# Mutating a minibinder against a Marinobacter c-type cytochrome

The target was a c-type cytochrome from Marinobacter. Its binding site centred on a loop rich in nonpolar side chains, flanked by helical residues.

Target sequence: MRPHCSLKSVSCAILALLSISLSSGCTKTSSPSEEVIEYARSATPENPETAEVYQRSCMACHGSGTSDAPLTGDTNAWQPRMKKGMDTLLNNVVSGTGGMPPYGLCMDCNAAEFQALITFMATPAQI

Starting binder, 70 residues: DEIVEEFLEAFLDDPLKRRGFKAMMEQGYKDELYESVKRALEKHLGDEELTPEEEEAFRERFAELAEELQ

The two are predicted to dock like this:
Amino acid sequence: MRPHCSLKSVSCAILALLSISLSSGCTKTSSPSEEVIEYARSATPENPETAEVYQRSCMACHGSGTSDAPLTGDTNAWQPRMKKGMDTLLNNVVSGTGGMPPYGLCMDCNAAEFQALITFMATPAQI
Amino acid sequence: DEIVEEFLEAFLDDPLKRRGFKAMMEQGYKDELYESVKRALEKHLGDEELTPEEEEAFRERFAELAEELQ
Repeated sequence: MRPHCSLKSVSCAILALLSISLSSGCTKTSSPSEEVIEYARSATPENPETAEVYQRSCMACHGSGTSDAPLTGDTNAWQPRMKKGMDTLLNNVVSGTGGMPPYGLCMDCNAAEFQALITFMATPAQI
Repeated sequence: DEIVEEFLEAFLDDPLKRRGFKAMMEQGYKDELYESVKRALEKHLGDEELTPEEEEAFRERFAELAEELQ
């Protein structure tokens, strides 16, 4: 007994597979725009003390997206994180999470300084 | 030096800083930890570089604390 396999069935399967492979909406996470990427490369906090810490300890990753770090000013990346709550974000900073080192390598930071840094990075890009 | 010792004792009295210190040591960030705690001491002293005496005392005490907390 031979399984039914016609050229028409193969053609329909190929077209269906091609249609499925165009599923360009599978994820809700969007890549940051070129304007956000450019902003993140050079943005710094206005407060000089916060800017010093940011440039020393945070900017290398959060300015470039290295190690899947959410880019400074990228609201699409920061909004879900901010919804977890500041206390959760601070605990993740202290212990390290994913590619982020413990304490962000900033042992001179306190909780208020981490809050200022997170708030800065989560603020929408000024384009 | 007693200033360096007193700073490091007060610094590690903070439970969060002690937790972060141990985590950095355990995850292989010893060099980064050294520079970061040294920066904290410099800020405590008014944003001035350590004198040679202070830097030697800091280096010795840091090495002891790193060994204790491993």

All structures and binding changes described here were computed predictions, not experimental observations.

At the start, target Met107 lay among binder Phe11, Lys17, Met24, Leu33, Ser36 and Val37. Binder Tyr29 rested against target Pro101, Pro102 and Leu105, and binder Lys43 formed a salt bridge with target Asp108. Each step mutated the reference, meaning the best binder so far. Below, residues numbered above 70 belong to the target, and the rest to the binder unless stated otherwise.

## 1. Isoleucine in place of Val37

Judged against the reference, the Ile37 variant's predicted hold on the target was neither firmer nor looser. Both side chains lay against target Met107 from helix 3, so the extra carbon apparently fitted without adding anything useful. Valine stayed.

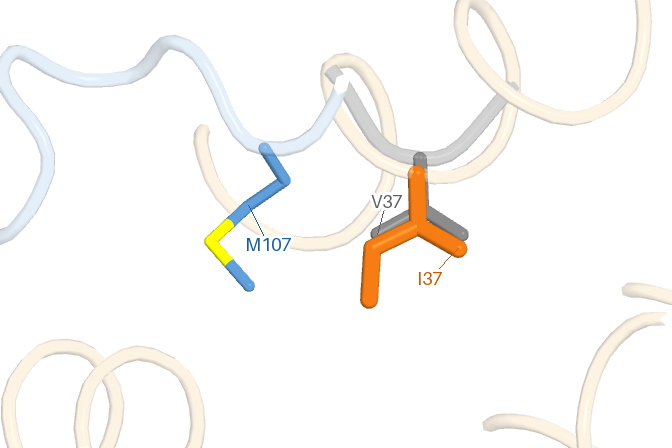
Isoleucine (orange) in place of Val37 (gray), with target Met107 (blue). Only one of the repeated predictions is pictured each time, with dashes for its possible hydrogen bonds; only those that persist from model to model count as bonds in the text.

## 2. Isoleucine in place of Lys17

Once isoleucine replaced Lys17, the modelled interaction was undermined. From helix 2, lysine had touched target Tyr103 and Met107 and hydrogen-bonded to the backbone of Met107 and Cys109. Isoleucine lacks its reach and charged tip, which may have mattered, but the variant could not be placed reliably. Lysine stayed.

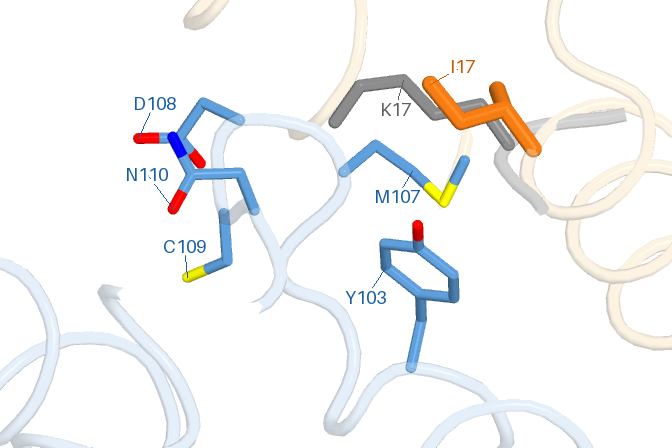
Isoleucine in place of Lys17, overlaid on the earlier pose, with target Tyr103, Met107 and Cys109.

## 3. Arginine in place of Phe21

Putting arginine at position 21 was expected to make binding far weaker. Phe21, in helix 2, had only grazed target Met107, and the variant had no dependable bound pose. The ring may have supported the binder's own nonpolar packing, a role ill suited to a charge. Phenylalanine was retained.

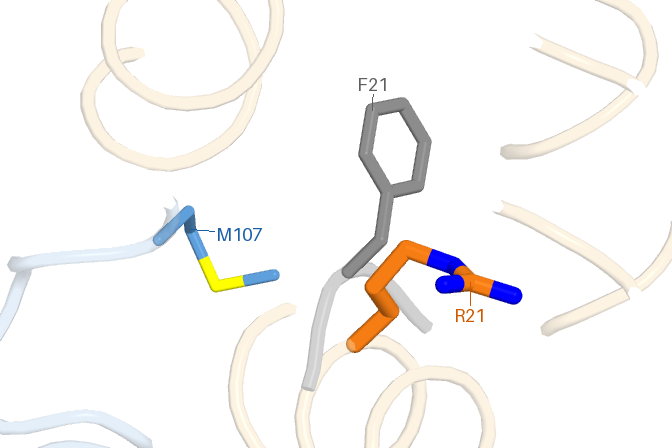
Arginine in place of Phe21, with target Met107.

## 4. Methionine in place of Ser36

The Met36 variant was predicted to associate less readily than the reference. Serine, in helix 3, had hydrogen-bonded to the backbone of target Leu105 and Met107, whereas methionine merely pressed against them. Glu32 and Val37 also lost target contacts. A small hydroxyl seemed to suit this exposed backbone better than nonpolar bulk, and serine stayed.

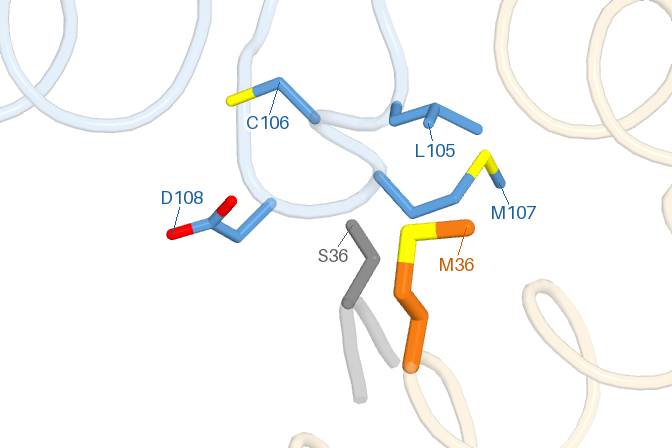
Methionine in place of Ser36, with target Leu105 through Asp108.

## 5. Glycine in place of Lys17

What glycine at position 17 did to predicted binding was weaken it greatly. No reliable pose emerged. Glycine left no side chain to reach target Tyr103, Met107 or Cys109, and its flexibility may also have loosened helix 2. The mutation was dropped.

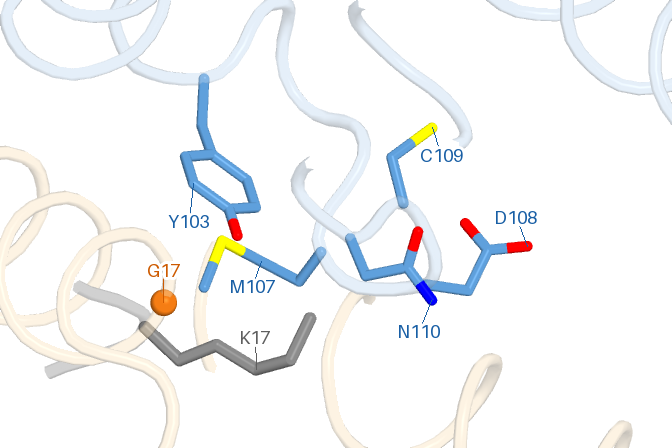
Glycine in place of Lys17, with target Tyr103, Met107 and Cys109.

## 6. Arginine in place of Tyr29, asparagine in place of His44, alanine in place of Leu69

Carrying these three mutations, the design was predicted to be a weaker binder, and its pose was uncertain. Tyr29, in a loop, had covered target Pro101, Pro102 and Leu105, while His44 and Leu69, in helices 3 and 4, had made no lasting contact. Losing the ring was a plausible cause, but this step could not isolate it. None was kept.

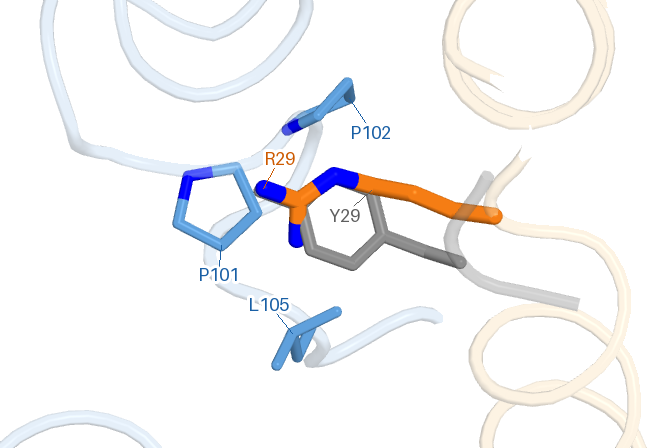
Arginine in place of Tyr29, with target Pro101, Pro102 and Leu105.

## 7. Isoleucine in place of Met24

Against the reference, the Ile24 variant's computed hold was firmer. Like methionine, isoleucine met target Pro102, Leu105 and Met107 from helix 2. Ser36 gained hydrogen bonds to the backbone and side chain of target Asp108, and Gln27 reached Pro101, although Lys17 and Arg19 lost hydrogen bonds. The stiffer, branched side chain may have seated the target loop differently. This variant became the reference.

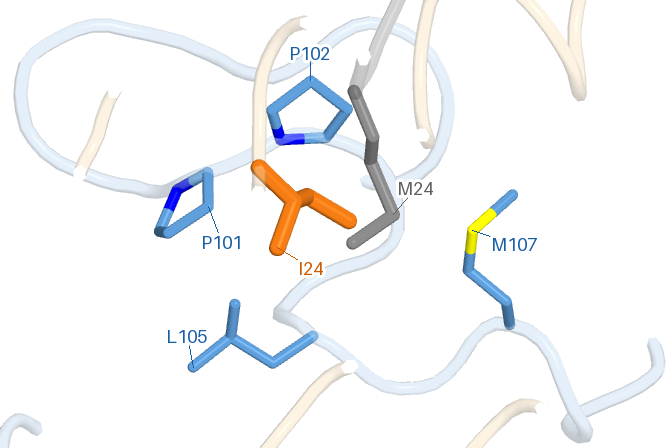
Isoleucine in place of Met24, with target Pro101, Pro102, Leu105 and Met107.

## 8. Asparagine in place of Gln27

Once asparagine stood at position 27, the predicted interaction was severely undermined. This helix 2 residue switched from target Pro101 to Pro102, and Ser36 and Arg39 lost their contacts with Asp108. Being one carbon shorter, asparagine perhaps could not span the gap without shifting the interface. It was not kept.

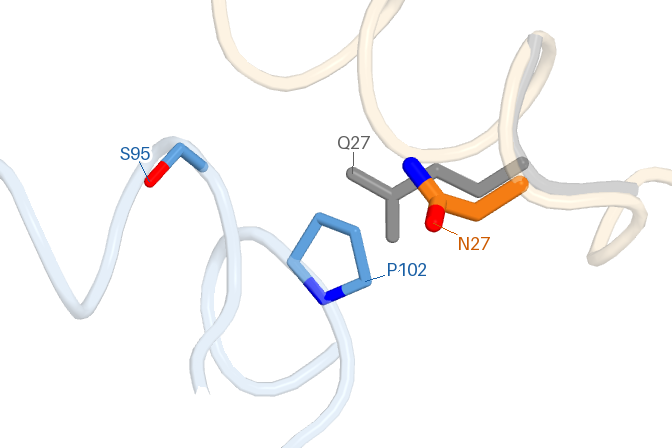
Asparagine in place of Gln27, with the old binder overlaid on the new pose beside target Ser95 and Pro102.

## 9. Tyrosine in place of Gly20

Introducing tyrosine at position 20 was expected to make binding much weaker. Gly20 had lain just within reach of target Pro102, Tyr103 and Met107, and the variant found no trustworthy pose. Helix 2 probably passed too close to the target here to admit a ring. Glycine stayed.

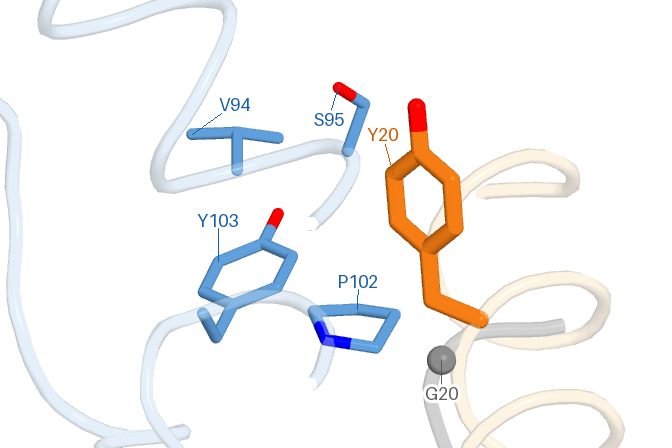
Tyrosine in place of Gly20, with target Val94, Ser95, Pro102 and Tyr103.

## 10. Asparagine in place of Arg39

The Asn39 variant was modelled as associating far less readily. Both residues touched target Asp108 from helix 3, but Ile24 now lost Pro102, and Gln27 and Tyr29 lost Pro101. A long, positive side chain near the aspartate may have helped orient the whole binder. Arginine was retained.

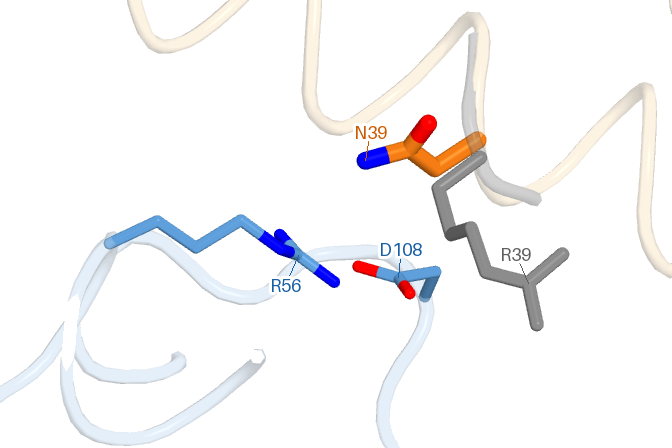
Asparagine in place of Arg39, with target Arg56 and Asp108.

## 11. Methionine in place of Gln27

What methionine at position 27 did to computed binding was strengthen it. The contact with target Pro101 persisted, and Arg39 gained a salt bridge to target Glu52. Methionine offers glutamine's reach without its polar amide. Together with step 8, this suggested that the proline ring favored a long, nonpolar partner. The mutation was carried forward.

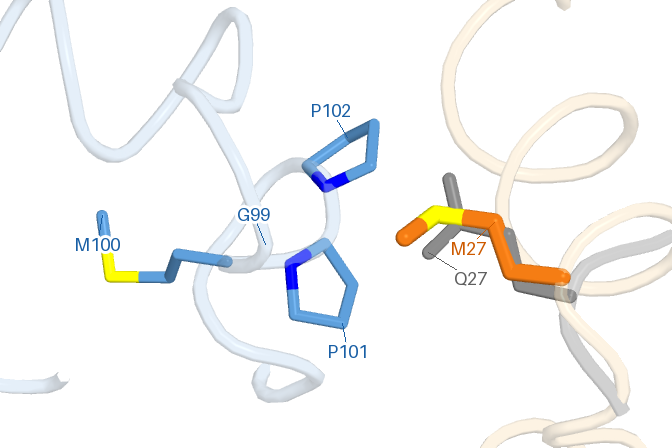
Methionine in place of Gln27, with target Gly99 through Pro102.

## 12. Alanine in place of Glu56

Carrying Ala56, the design was predicted to be a stronger binder. Neither residue at this helix 4 position touched the target steadily, and Lys43 lost its salt bridge to target Asp108, so the contacts did not explain the gain. Alanine's preference for helices might have contributed. The variant became the reference.

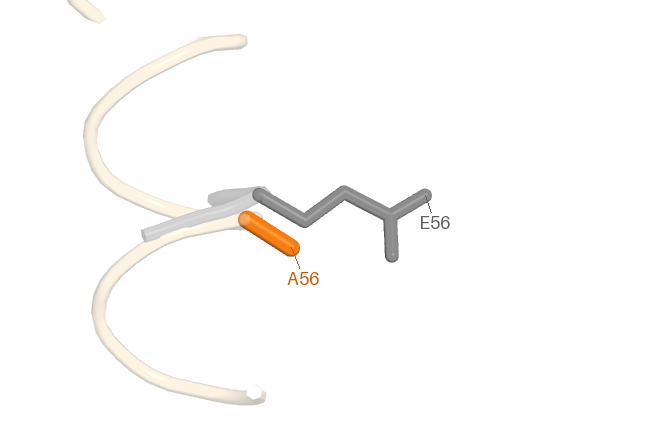
Alanine in place of binder Glu56, with no target residue close enough to draw.

## 13. Alanine in place of Leu65

Compared with the reference, the Ala65 variant's modelled hold was about the same. Neither side chain made lasting contact with the target from helix 4, so leucine's bulk there appeared to matter little. The reference was unchanged.

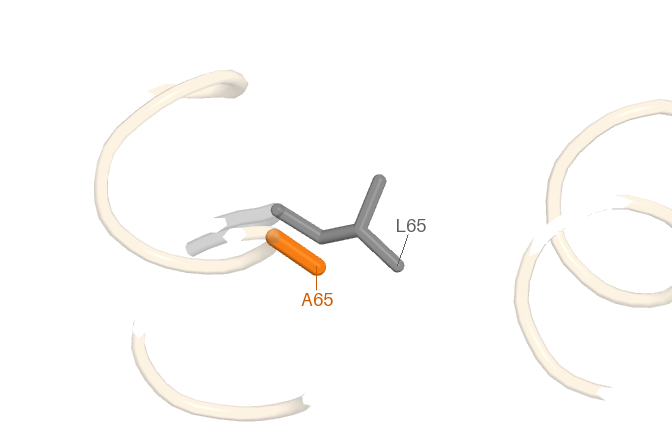
Alanine in place of Leu65, with no target residue near enough to show.

## 14. Valine in place of Lys17

With valine at position 17, the computed interaction was badly undermined. Lysine had rested on target Met107, whereas valine only brushed it and Tyr103. Other binder residues closed in on Met107, but Ile24 lost it, and Ser36 lost its hydrogen bonds to Asp108. A short, uncharged side chain again seemed unable to stand in for lysine, which stayed.

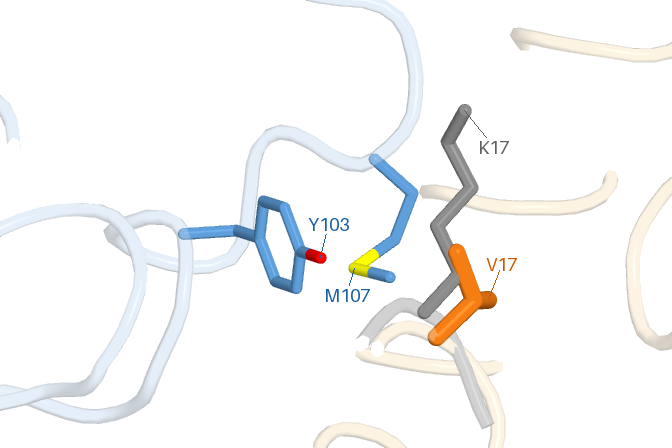
Valine in place of Lys17, with target Tyr103 and Met107.

## 15. Alanine in place of Leu16

Placing alanine at position 16 was expected to make binding far weaker. Both residues only skimmed target Tyr103 from helix 2, so direct contact did not account for the drop. Ser36 lost its bond to the backbone of target Asp108, hinting that leucine supported the interface indirectly. Leucine was retained.

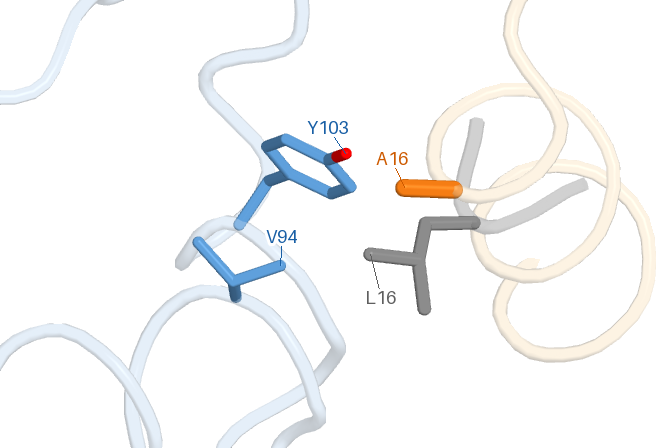
Alanine in place of Leu16, with target Val94 and Tyr103.

## 16. Asparagine in place of Asp1, alanine in place of Asp13, valine in place of Ala23

This triple variant was predicted to associate more readily than the reference. Position 1, at the chain's start, and position 13, in helix 1, made no steady target contact before or after. Position 23, in helix 2, stayed against target Pro102. Valine may have covered that ring more fully, or removing two negative charges may have helped, but the effects could not be separated. All three were carried forward.

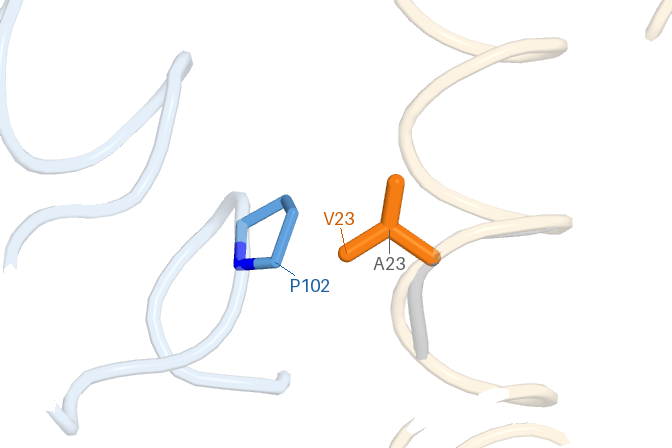
Valine in place of Ala23, with target Pro102.

## 17. Glutamine in place of Tyr29

The effect of glutamine at position 29 was to weaken predicted binding sharply. Tyrosine had lain against target Pro101 and Leu105, which glutamine scarcely reached. Ile24 also lost Met107, and Ser36 its bonds to Asp108. A polar amide was probably a poor substitute for a broad ring on this nonpolar patch. Tyrosine stayed.

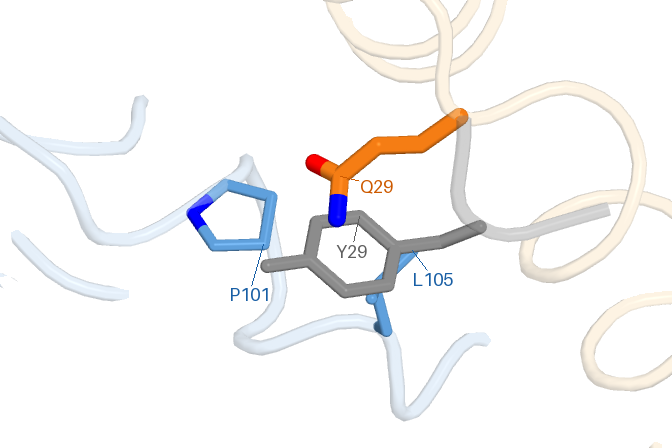
Glutamine in place of Tyr29, with target Pro101 and Leu105.

## 18. Methionine in place of Tyr29

Carrying Met29, the design was expected to be a weaker binder. Methionine kept target Pro101 but lost Leu105, while Ser36 and Arg39 lost contacts with Asp108. The penalty was smaller than glutamine's, suggesting that a nonpolar chain could do part of the ring's work. The mutation was dropped.

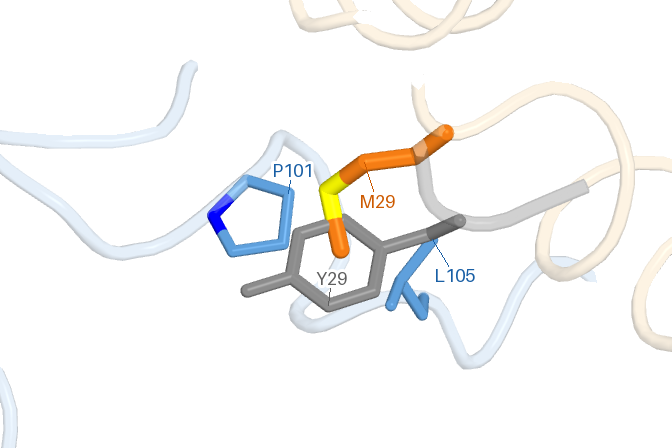
Methionine in place of Tyr29, with target Pro101 and Leu105.

## 19. Phenylalanine in place of Lys17

Judged against the reference, the Phe17 variant's predicted hold was far looser. The ring touched target Tyr103 as well as Met107, and Lys43 regained its salt bridge to Asp108, but Ser36 and Arg39 lost their contacts with that aspartate. Extra nonpolar contact apparently could not replace lysine's flexibility or charge. Lysine stayed.

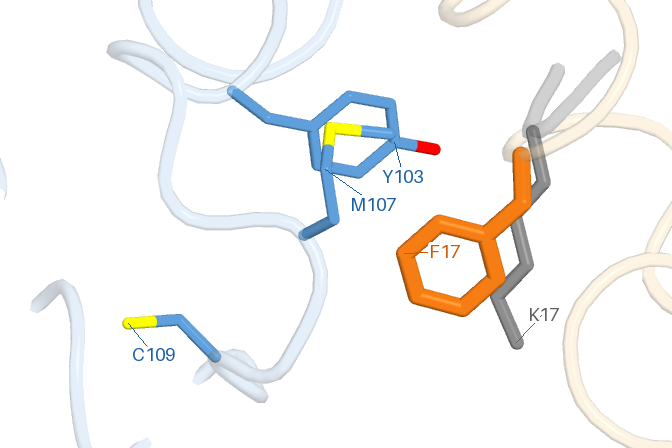
Phenylalanine in place of Lys17, with target Tyr103, Met107 and Cys109.

## The final design

The best design was the reference from step 16, predicted to bind far better than the start, with a confidently modelled interface. Its new residues were Asn1, Ala13, Val23, Ile24, Met27 and Ala56.

Final sequence: NEIVEEFLEAFLADPLKRRGFKVIMEMGYKDELYESVKRALEKHLGDEELTPEEEAAFRERFAELAEELQ

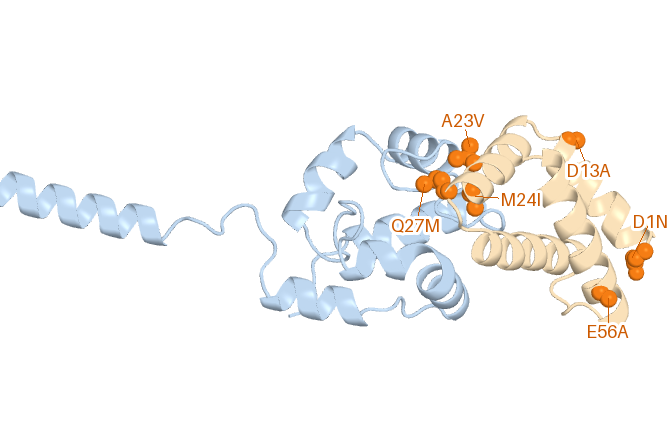
The final complex, with the target pale blue, the binder pale orange and the side chains that differ from the start as orange spheres.

## What this target wants from a binder

The predictions favored a close nonpolar fit over target Pro101, Pro102, Leu105 and Met107. On the binder, that meant branched isoleucine at 24, long methionine at 27 and aromatic tyrosine at 29, with Phe11 and Leu33 beside Met107. Valine at 23 also fitted, though it was never tested alone.

Around target Asp108, they favored a small hydrogen-bonding serine at 36 and a long, positive arginine at 39. Most of the later variants with weaker predicted binding lost at least one bond between Ser36 and Asp108, often while gaining contacts elsewhere. Lysine at 17 outperformed every replacement tried, even after its initial hydrogen bonds had gone.

The predictions argued against bulk at 20 or 36, shortening at 16, 27 or 39, arginine at 21 and loss of the ring at 29. Leu16, Gly20 and Phe21 hardly touched the target, yet mutating each carried a large predicted cost, so sparse contact did not mean a position was free to change.